# Mutating a minibinder against a bacterial DUF6922 protein

The target was a bacterial DUF6922 domain-containing protein.

Target sequence: MDKNLKILKELFWDYEWSSVLEKIDSPFVIARVLEIGDEEQVKTLEKAIGKRKVRRFLKKYGRRFLSEMSYNFWIYCYETNKKTQRSYIGNKRSFGRR

Starting minibinder: MSEEVREIRRRARRSIERAREIVREARENPGREPGEPLRELKEEFSRFRREVLRARRGGENREELLALEREVDAIALPAALEILRRRR

Backbone model:
């Protein structure tokens, strides 16, 4: 479990990593990953806490915790995935290599 | 203005210019899926925000960094909304 999540550690340079892991599904942690994480980091978080918790975060906290640009981007991704059953994030790996 | 803030401001300008290019390319290619240009915008502005967060570690440039974030947000959101409008 911790090994799969270690790629997120670099996003939390200002906190103790053990504290981040303890609260991996908190709004603060979800927001940091969605705001500055890359595709692999976001997928790793999503696998760890589930799509439902991320969707709930966006509904309850997204406007407050994310920049407006990031909020609109992730709402688009999760609405598209919900309606079409496709993961937009997972299908665009070629852009993540640049 | 500190050298660190100057560097972040230069990156913000590059990200803004890239955003304009992405929107222009989307206009010129109306059949393309909006996901690709939208993802490119998100990556540009994520890099900017990561640099701002690291710079805030010292606490000394708070007002300058907030002003930069407002400038960038004023461009980033309309660009994203324009791309979203075109997806149909």
């Amino acid at each position: 479990m911790d090994k799969n999540l270690k790629i997120l550690k670099e996003l939390f340079w200002d906190y103790e990593w053990s504290s981040v892991l303890e609260k991996i599904d908190s709004p603060f942690v979800i927001a940091r990953v969605l705001e500055i994480g890359d595709e692999e980091q976001v997928k790793t978080l999503e696998k760890a806490i589930g799509k439902r918790k991320v969707r709930r975060f966006l509904k309850k906290y997204g406007r407050r915790f994310l920049s407006e640009m990031s909020y609109n981007f992730w709402i688009y991704c999760y609405e598209t995935n919900k309606k079409t059953q496709r993961s937009y994030i997972g299908n665009k790996r070629s852009f993540g290599r640049r | 203005m500190s050298e660190e803030v100057r560097e972040i401001r230069r990156r913000a300008r590059r990200s803004i210019e890239r955003a304009r290019e992405i929107v222009r390319e989307a206009r010129e290619n109306p059949g393309r899926e909006p996901g690709e240009p939208l993802r490119e915008l998100k990556e540009e502005f994520s890099r900017f925000r990561r640099e701002v967060l690291r710079a805030r570690r010292g606490g000394e440039n708070r007002e300058e960094l907030l002003a930069l974030e407002r400038e960038v947000d004023a461009i980033a959101l309309p660009a994203a909304l324009e791309i979203l409008r075109r997806r149909r």

All structures and effects described here were computed, and none was measured in an experiment.

## Helices 2 and 3 of the binder

Step 1 introduced R39Q/L53S into helix 2, and the pair was predicted to be severely damaging. Binder R39 had formed a salt bridge with target E39 and rested against target Y88, while binder L53 had lain against target W13 and I36. The variant could not be placed reliably on the target. It had given up both a charge and a hydrophobic side chain, and either loss may have mattered.

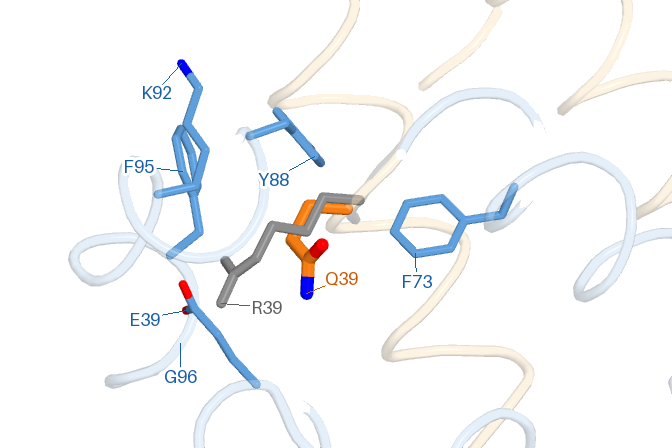
R39Q, laid onto the earlier pose near target E39, F73 and Y88, with the old side chain gray, the new one orange and target residues blue. Each close-up shows one of several predicted models, with close polar atoms joined by dashes; the text goes by what most predictions agree on, which may be fewer bonds.

Step 2 made D73E/A80L in helix 3 and gave a much better predicted binder. Binder D73 had only grazed target S67, whereas the longer glutamate hydrogen-bonded to the backbone of target E68 and M69, despite lying near the like charge of E68. Binder A80 had hardly reached target M69, but leucine settled against both M69 and N72. Elsewhere, binder F45 gained contact with target S67, while R39 lost its salt bridge and K42 its contact with target M69. Longer reach probably helped at one or both positions. This became the best design so far.

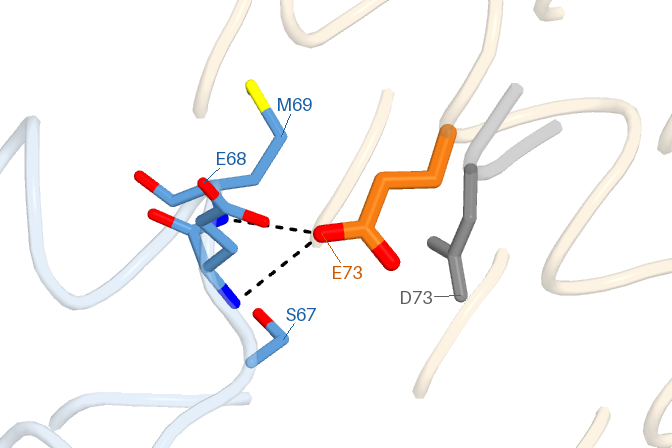
D73E beside target S67, E68 and M69.

## Binder position 42 and the target's aromatic residues

For G35P/K42Y in step 3, the predicted effect was strongly negative. Binder K42, in helix 2, had lain along target S70, F73 and W74 and hydrogen-bonded to the backbone of L34 and E35. Tyrosine kept most of these contacts and added a hydrogen bond to W74, but lost the bond to E35. The new proline merely brushed target Y76, and binder S46 lost touch with target I36. Lysine's charged tip may suit the backbone carbonyls better than a hydroxyl does, although proline could also have disturbed the helix.

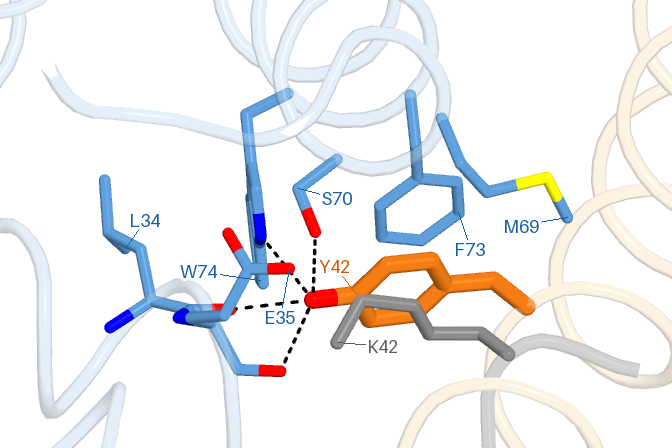
K42Y among target L34, E35, S70, F73 and W74.

Step 4, K42L/L84A, was also predicted to be highly deleterious, and no dependable binding mode emerged. Leucine has no side-chain donor to replace the hydrogen bonds of binder K42. The alanine in helix 3 removed most of a side chain that had covered target Y76, so the blame could not be assigned.

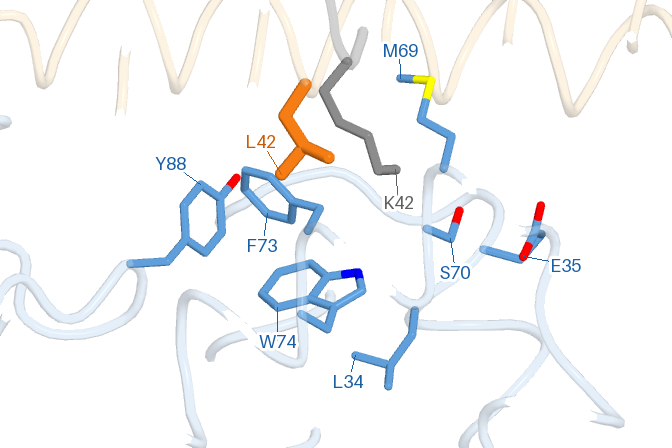
K42L with target L34, E35, F73 and W74.

K42F/E73A, in step 5, made a far poorer predicted binder. Phenylalanine still lay against target S70, F73 and W74, and alanine touched target M69, but the backbone hydrogen bonds of both original residues vanished. Binder A76, L80 and R87 lost contacts too, and binder E69 came near the like charge of target E35. Nonpolar contact apparently did not make up for the lost polar bonds.

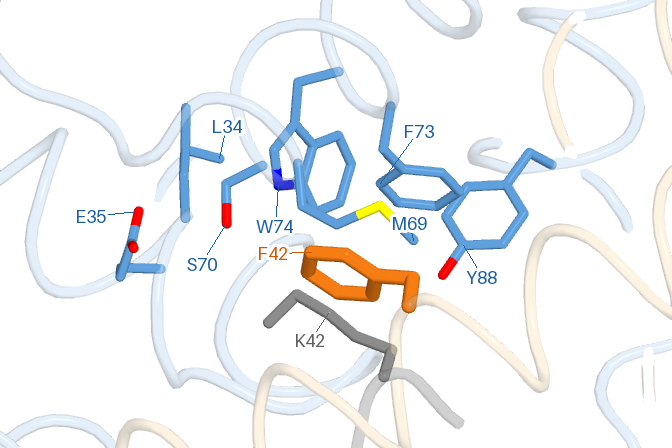
K42F with target L34, E35, S70, F73 and W74.

## The charged and hydrophobic positions along helix 2

Step 6 combined R39E/E73A and was predicted to be very damaging. Binder R39 had been only lightly touching target F73 and F95, while binder E73 had been bonded to the backbone of target E68 and M69. The variant had no credible placement. An acid near target E39 may have been repelled, but E73A removed hydrogen bonds at the same time.

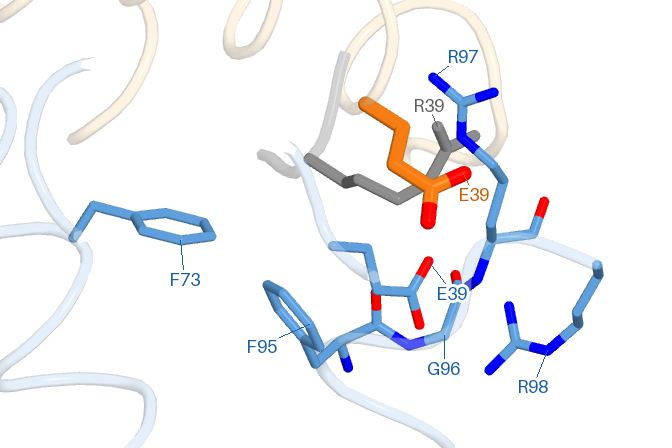
R39E, laid onto the earlier pose near target E39, F73 and F95.

In step 7, R39D/R49K had a large negative predicted effect. Binder R49 had lain against target E35 and formed a salt bridge with it, whereas lysine only skimmed target Y15. The aspartate found no lasting partner, the binder moved, and its L38 left target F73. Lysine kept the charge, so arginine's reach and broad guanidinium group may matter, though the new acid could equally have driven the movement.

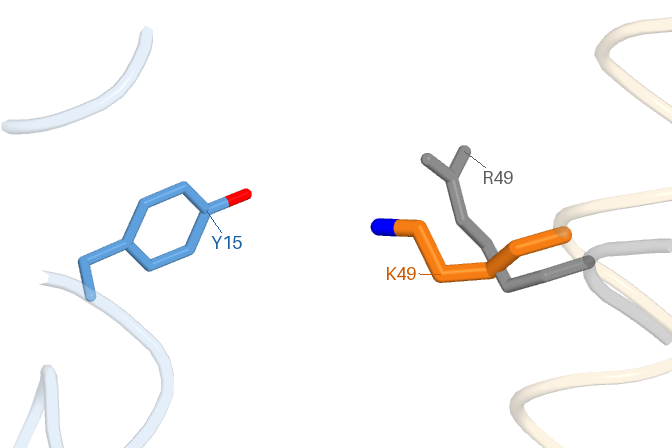
R49K near target Y15, with the old binder laid onto the new pose.

The mutations of step 8, L53Y/L77I, were predicted to be strongly deleterious. Tyrosine kept the contacts of binder L53 with target W13 and I36 and added R32, and binder R50 gained hydrogen bonds to target I36 and Q41. In helix 3, isoleucine touched target E68 and M69 as leucine had, but binder E73 lost its bonds to their backbone. That loss may have outweighed the gains, showing why added contacts alone are a poor guide.

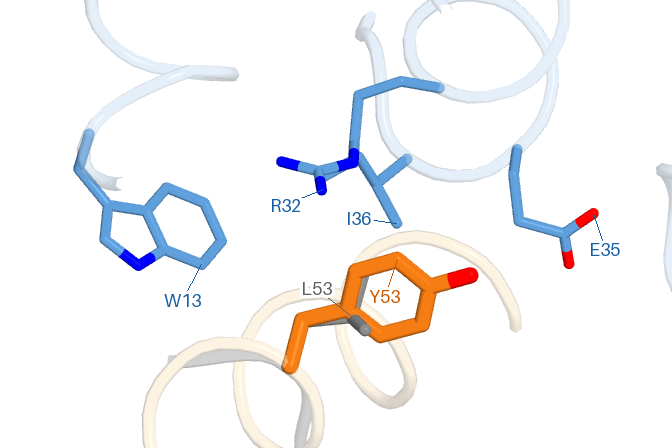
L53Y near target W13, R32 and I36, with the old binder laid onto the new pose.

Step 9 brought P37L/E43R into helix 2, a pair predicted to be advantageous. Neither original residue had held a target contact, and the leucine made none. Binder R43, however, formed a salt bridge with target E39, and binder R39 regained its own bridge there and leaned on target F73. Binder E73 also settled against target M69, no longer close to the charge of E68. Charge reversal beside an acidic residue is a plausible cause, although replacing proline may have steadied the helix. Both mutations joined those of step 2 in the best design so far.

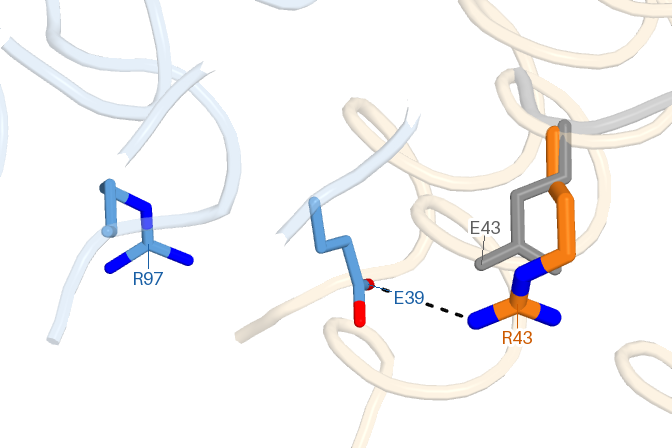
E43R with target E39 and R97.

## The binder's C-terminal tail

R87V/R88H, in step 10, was predicted to be neutral and was not kept. Valine rested on target Y76 as binder R87 had, suggesting that this contact needs no charge. Binder R88 had no stable partner, and histidine only brushed target R93.

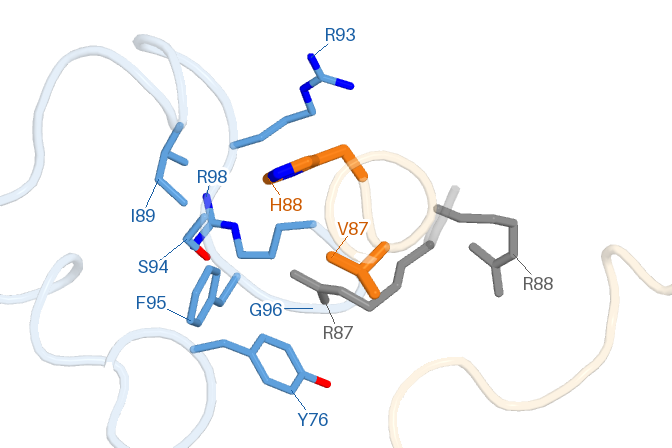
R87V and R88H near target Y76 and R93.

## The middle of helix 2

Step 11, K42S/L53V, gave a much poorer predicted binder. Serine lost the lysine's backbone hydrogen bonds and made only glancing contact with target G37, D38, E39 and F73. Valine still touched target W13 and I36. The binder slid, gaining contacts through S46 and R49 but losing, among others, the salt bridge of R43. Serine is polar but presumably too short to stand in for lysine.

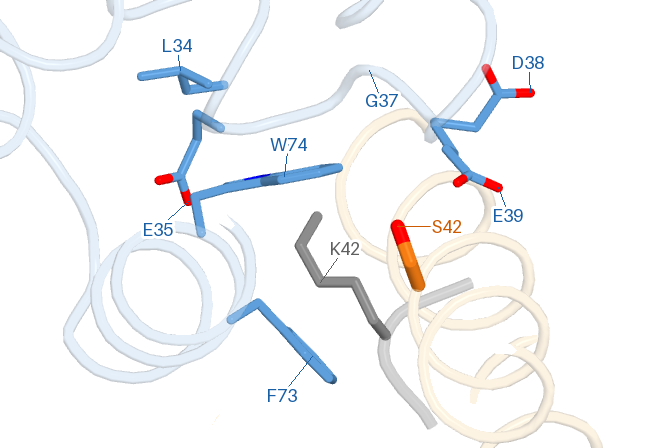
K42S near target L34, E35, G37, D38, E39 and F73.

The predicted effect of S46L/L53V in step 12 was sharply negative. Binder S46 had hydrogen-bonded to the backbone of target E35 and touched I36, whereas leucine lay against target D38. Valine kept target I36 but lost W13. Binder R50 and R57 found new partners, yet R39 lost its contacts and K42 its bond to target L34. Position 46 may have room only for a small polar residue, though the valine's share was not isolated.

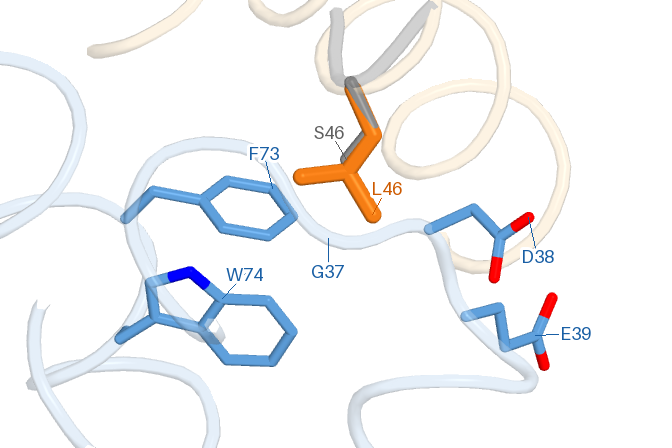
S46L near target G37, D38 and E39, with the old binder laid onto the new pose.

## The surfaces around target E68 and E39

Step 13 tested V5R/L77F, which was predicted to be heavily damaging. Position 5, in helix 1, stayed clear of the target. Binder L77 had touched target E68, and phenylalanine reached N72 as well, while binder L81 lost its contact with N72. These small changes did not explain so large an effect.

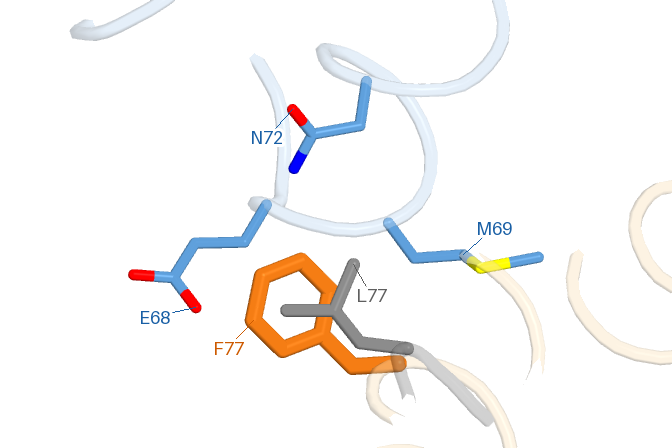
L77F beside target E68, M69 and N72.

In step 14, R39K/R54Q was predicted to be tolerated, without displacing the best design so far. Lysine only grazed target E39 and F73, where binder R39 had made a salt bridge and firmer contact. Glutamine lay against target W13 as binder R54 had. The bridge from position 39 thus seemed dispensable, perhaps because a positive charge remained and binder R43 still paired with target E39.

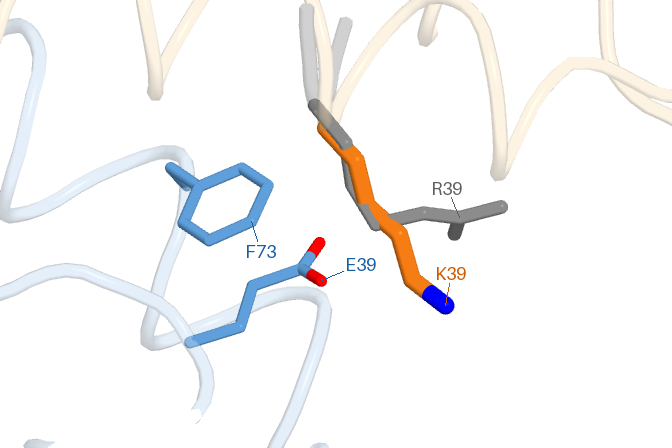
R39K beside target E39 and F73.

L53A/L77N, in step 15, left predicted binding about the same and was not carried forward. Alanine kept contact with target W13 but lost I36, and binder R57 moved against W13. Asparagine added hydrogen bonds to target E68 and N72 and touched M69. Either leucine was unnecessary at position 53, or the new contacts offset its loss.

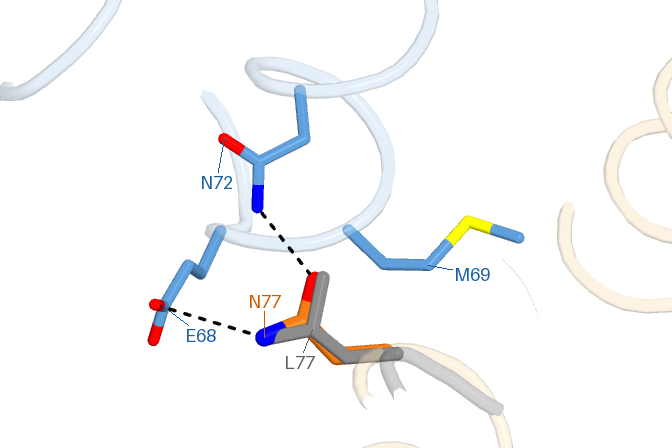
L77N beside target E68, M69 and N72.

Step 16, R43E/I75E, was predicted to be deleterious, though less so than the earlier losses. The salt bridge from binder position 43 to target E39 became a meeting of like charges, and binder R39 lost contact with target F73. Position 75 in helix 3 touched the target in neither form. Together with step 9, this pointed to a preference for positive charge at position 43.

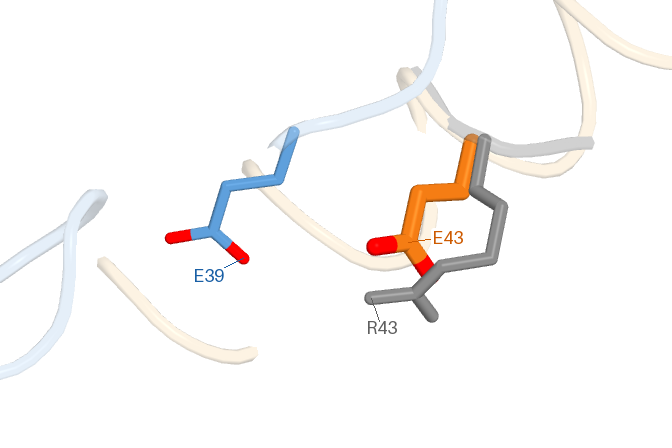
R43E beside target E39.

Step 17 made R49A/E73F and produced a far poorer predicted binder. Alanine gave up the salt bridge to target E35 and scarcely reached E35 and I36. Phenylalanine lay against target E68 but could not replace the glutamate's backbone hydrogen bonds. The binder changed position, probably because it had lost polar anchors on both helices.

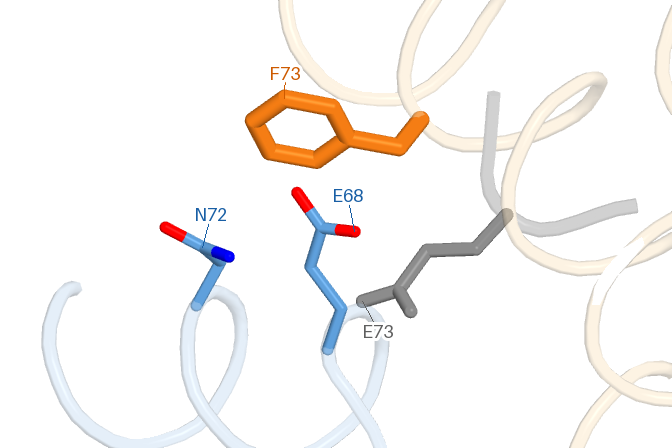
E73F near target E68 and N72, with the old binder laid onto the new pose.

## What the target wants from a binder

The best design overall came from step 9 and carried P37L/E43R/D73E/A80L. It was a far better predicted binder than the start, with a confidently modelled interface.

Final sequence: MSEEVREIRRRARRSIERAREIVREARENPGREPGELLRELKREFSRFRREVLRARRGGENREELLALEREVEAIALPALLEILRRRR

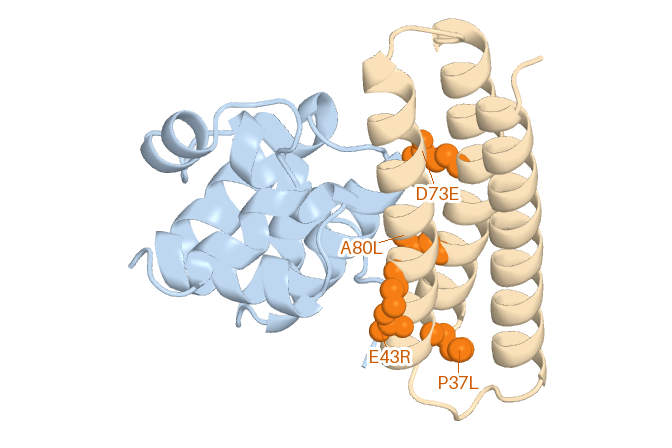
The final complex, with the target pale blue, the binder pale orange and side chains that differ from the start as orange spheres.

Because mutations came in pairs, preferences at single positions remain inferences. On binder helix 2, the predictions favored lysine at 42, long enough to pass target F73 and W74 and bond to the backbone of L34 and E35. They also favored serine at 46 and arginine at 49, both engaging target E35, and positive side chains at 39 and 43 facing target E39. Binder R50 paired with target E10, and L53 covered target W13 and I36, although alanine there was tolerated alongside L77N.

On helix 3, the predictions favored glutamate at 73 for the backbone of target E68 and M69, with leucines at 80 and 84 against the target's M69, N72, F73 and Y76. Position 77 accepted leucine or asparagine, and 54, 87 and 88 appeared permissive.

The predictions argued against acids facing target E39, bulk at 46, any of the tested replacements for binder K42 or R49, and nonpolar residues at 73. Variants with serine, valine or tyrosine at 53, or isoleucine or phenylalanine at 77, also fared poorly. Above all, they favored keeping the hydrogen bonds to the target's backbone over adding hydrophobic contact in their place.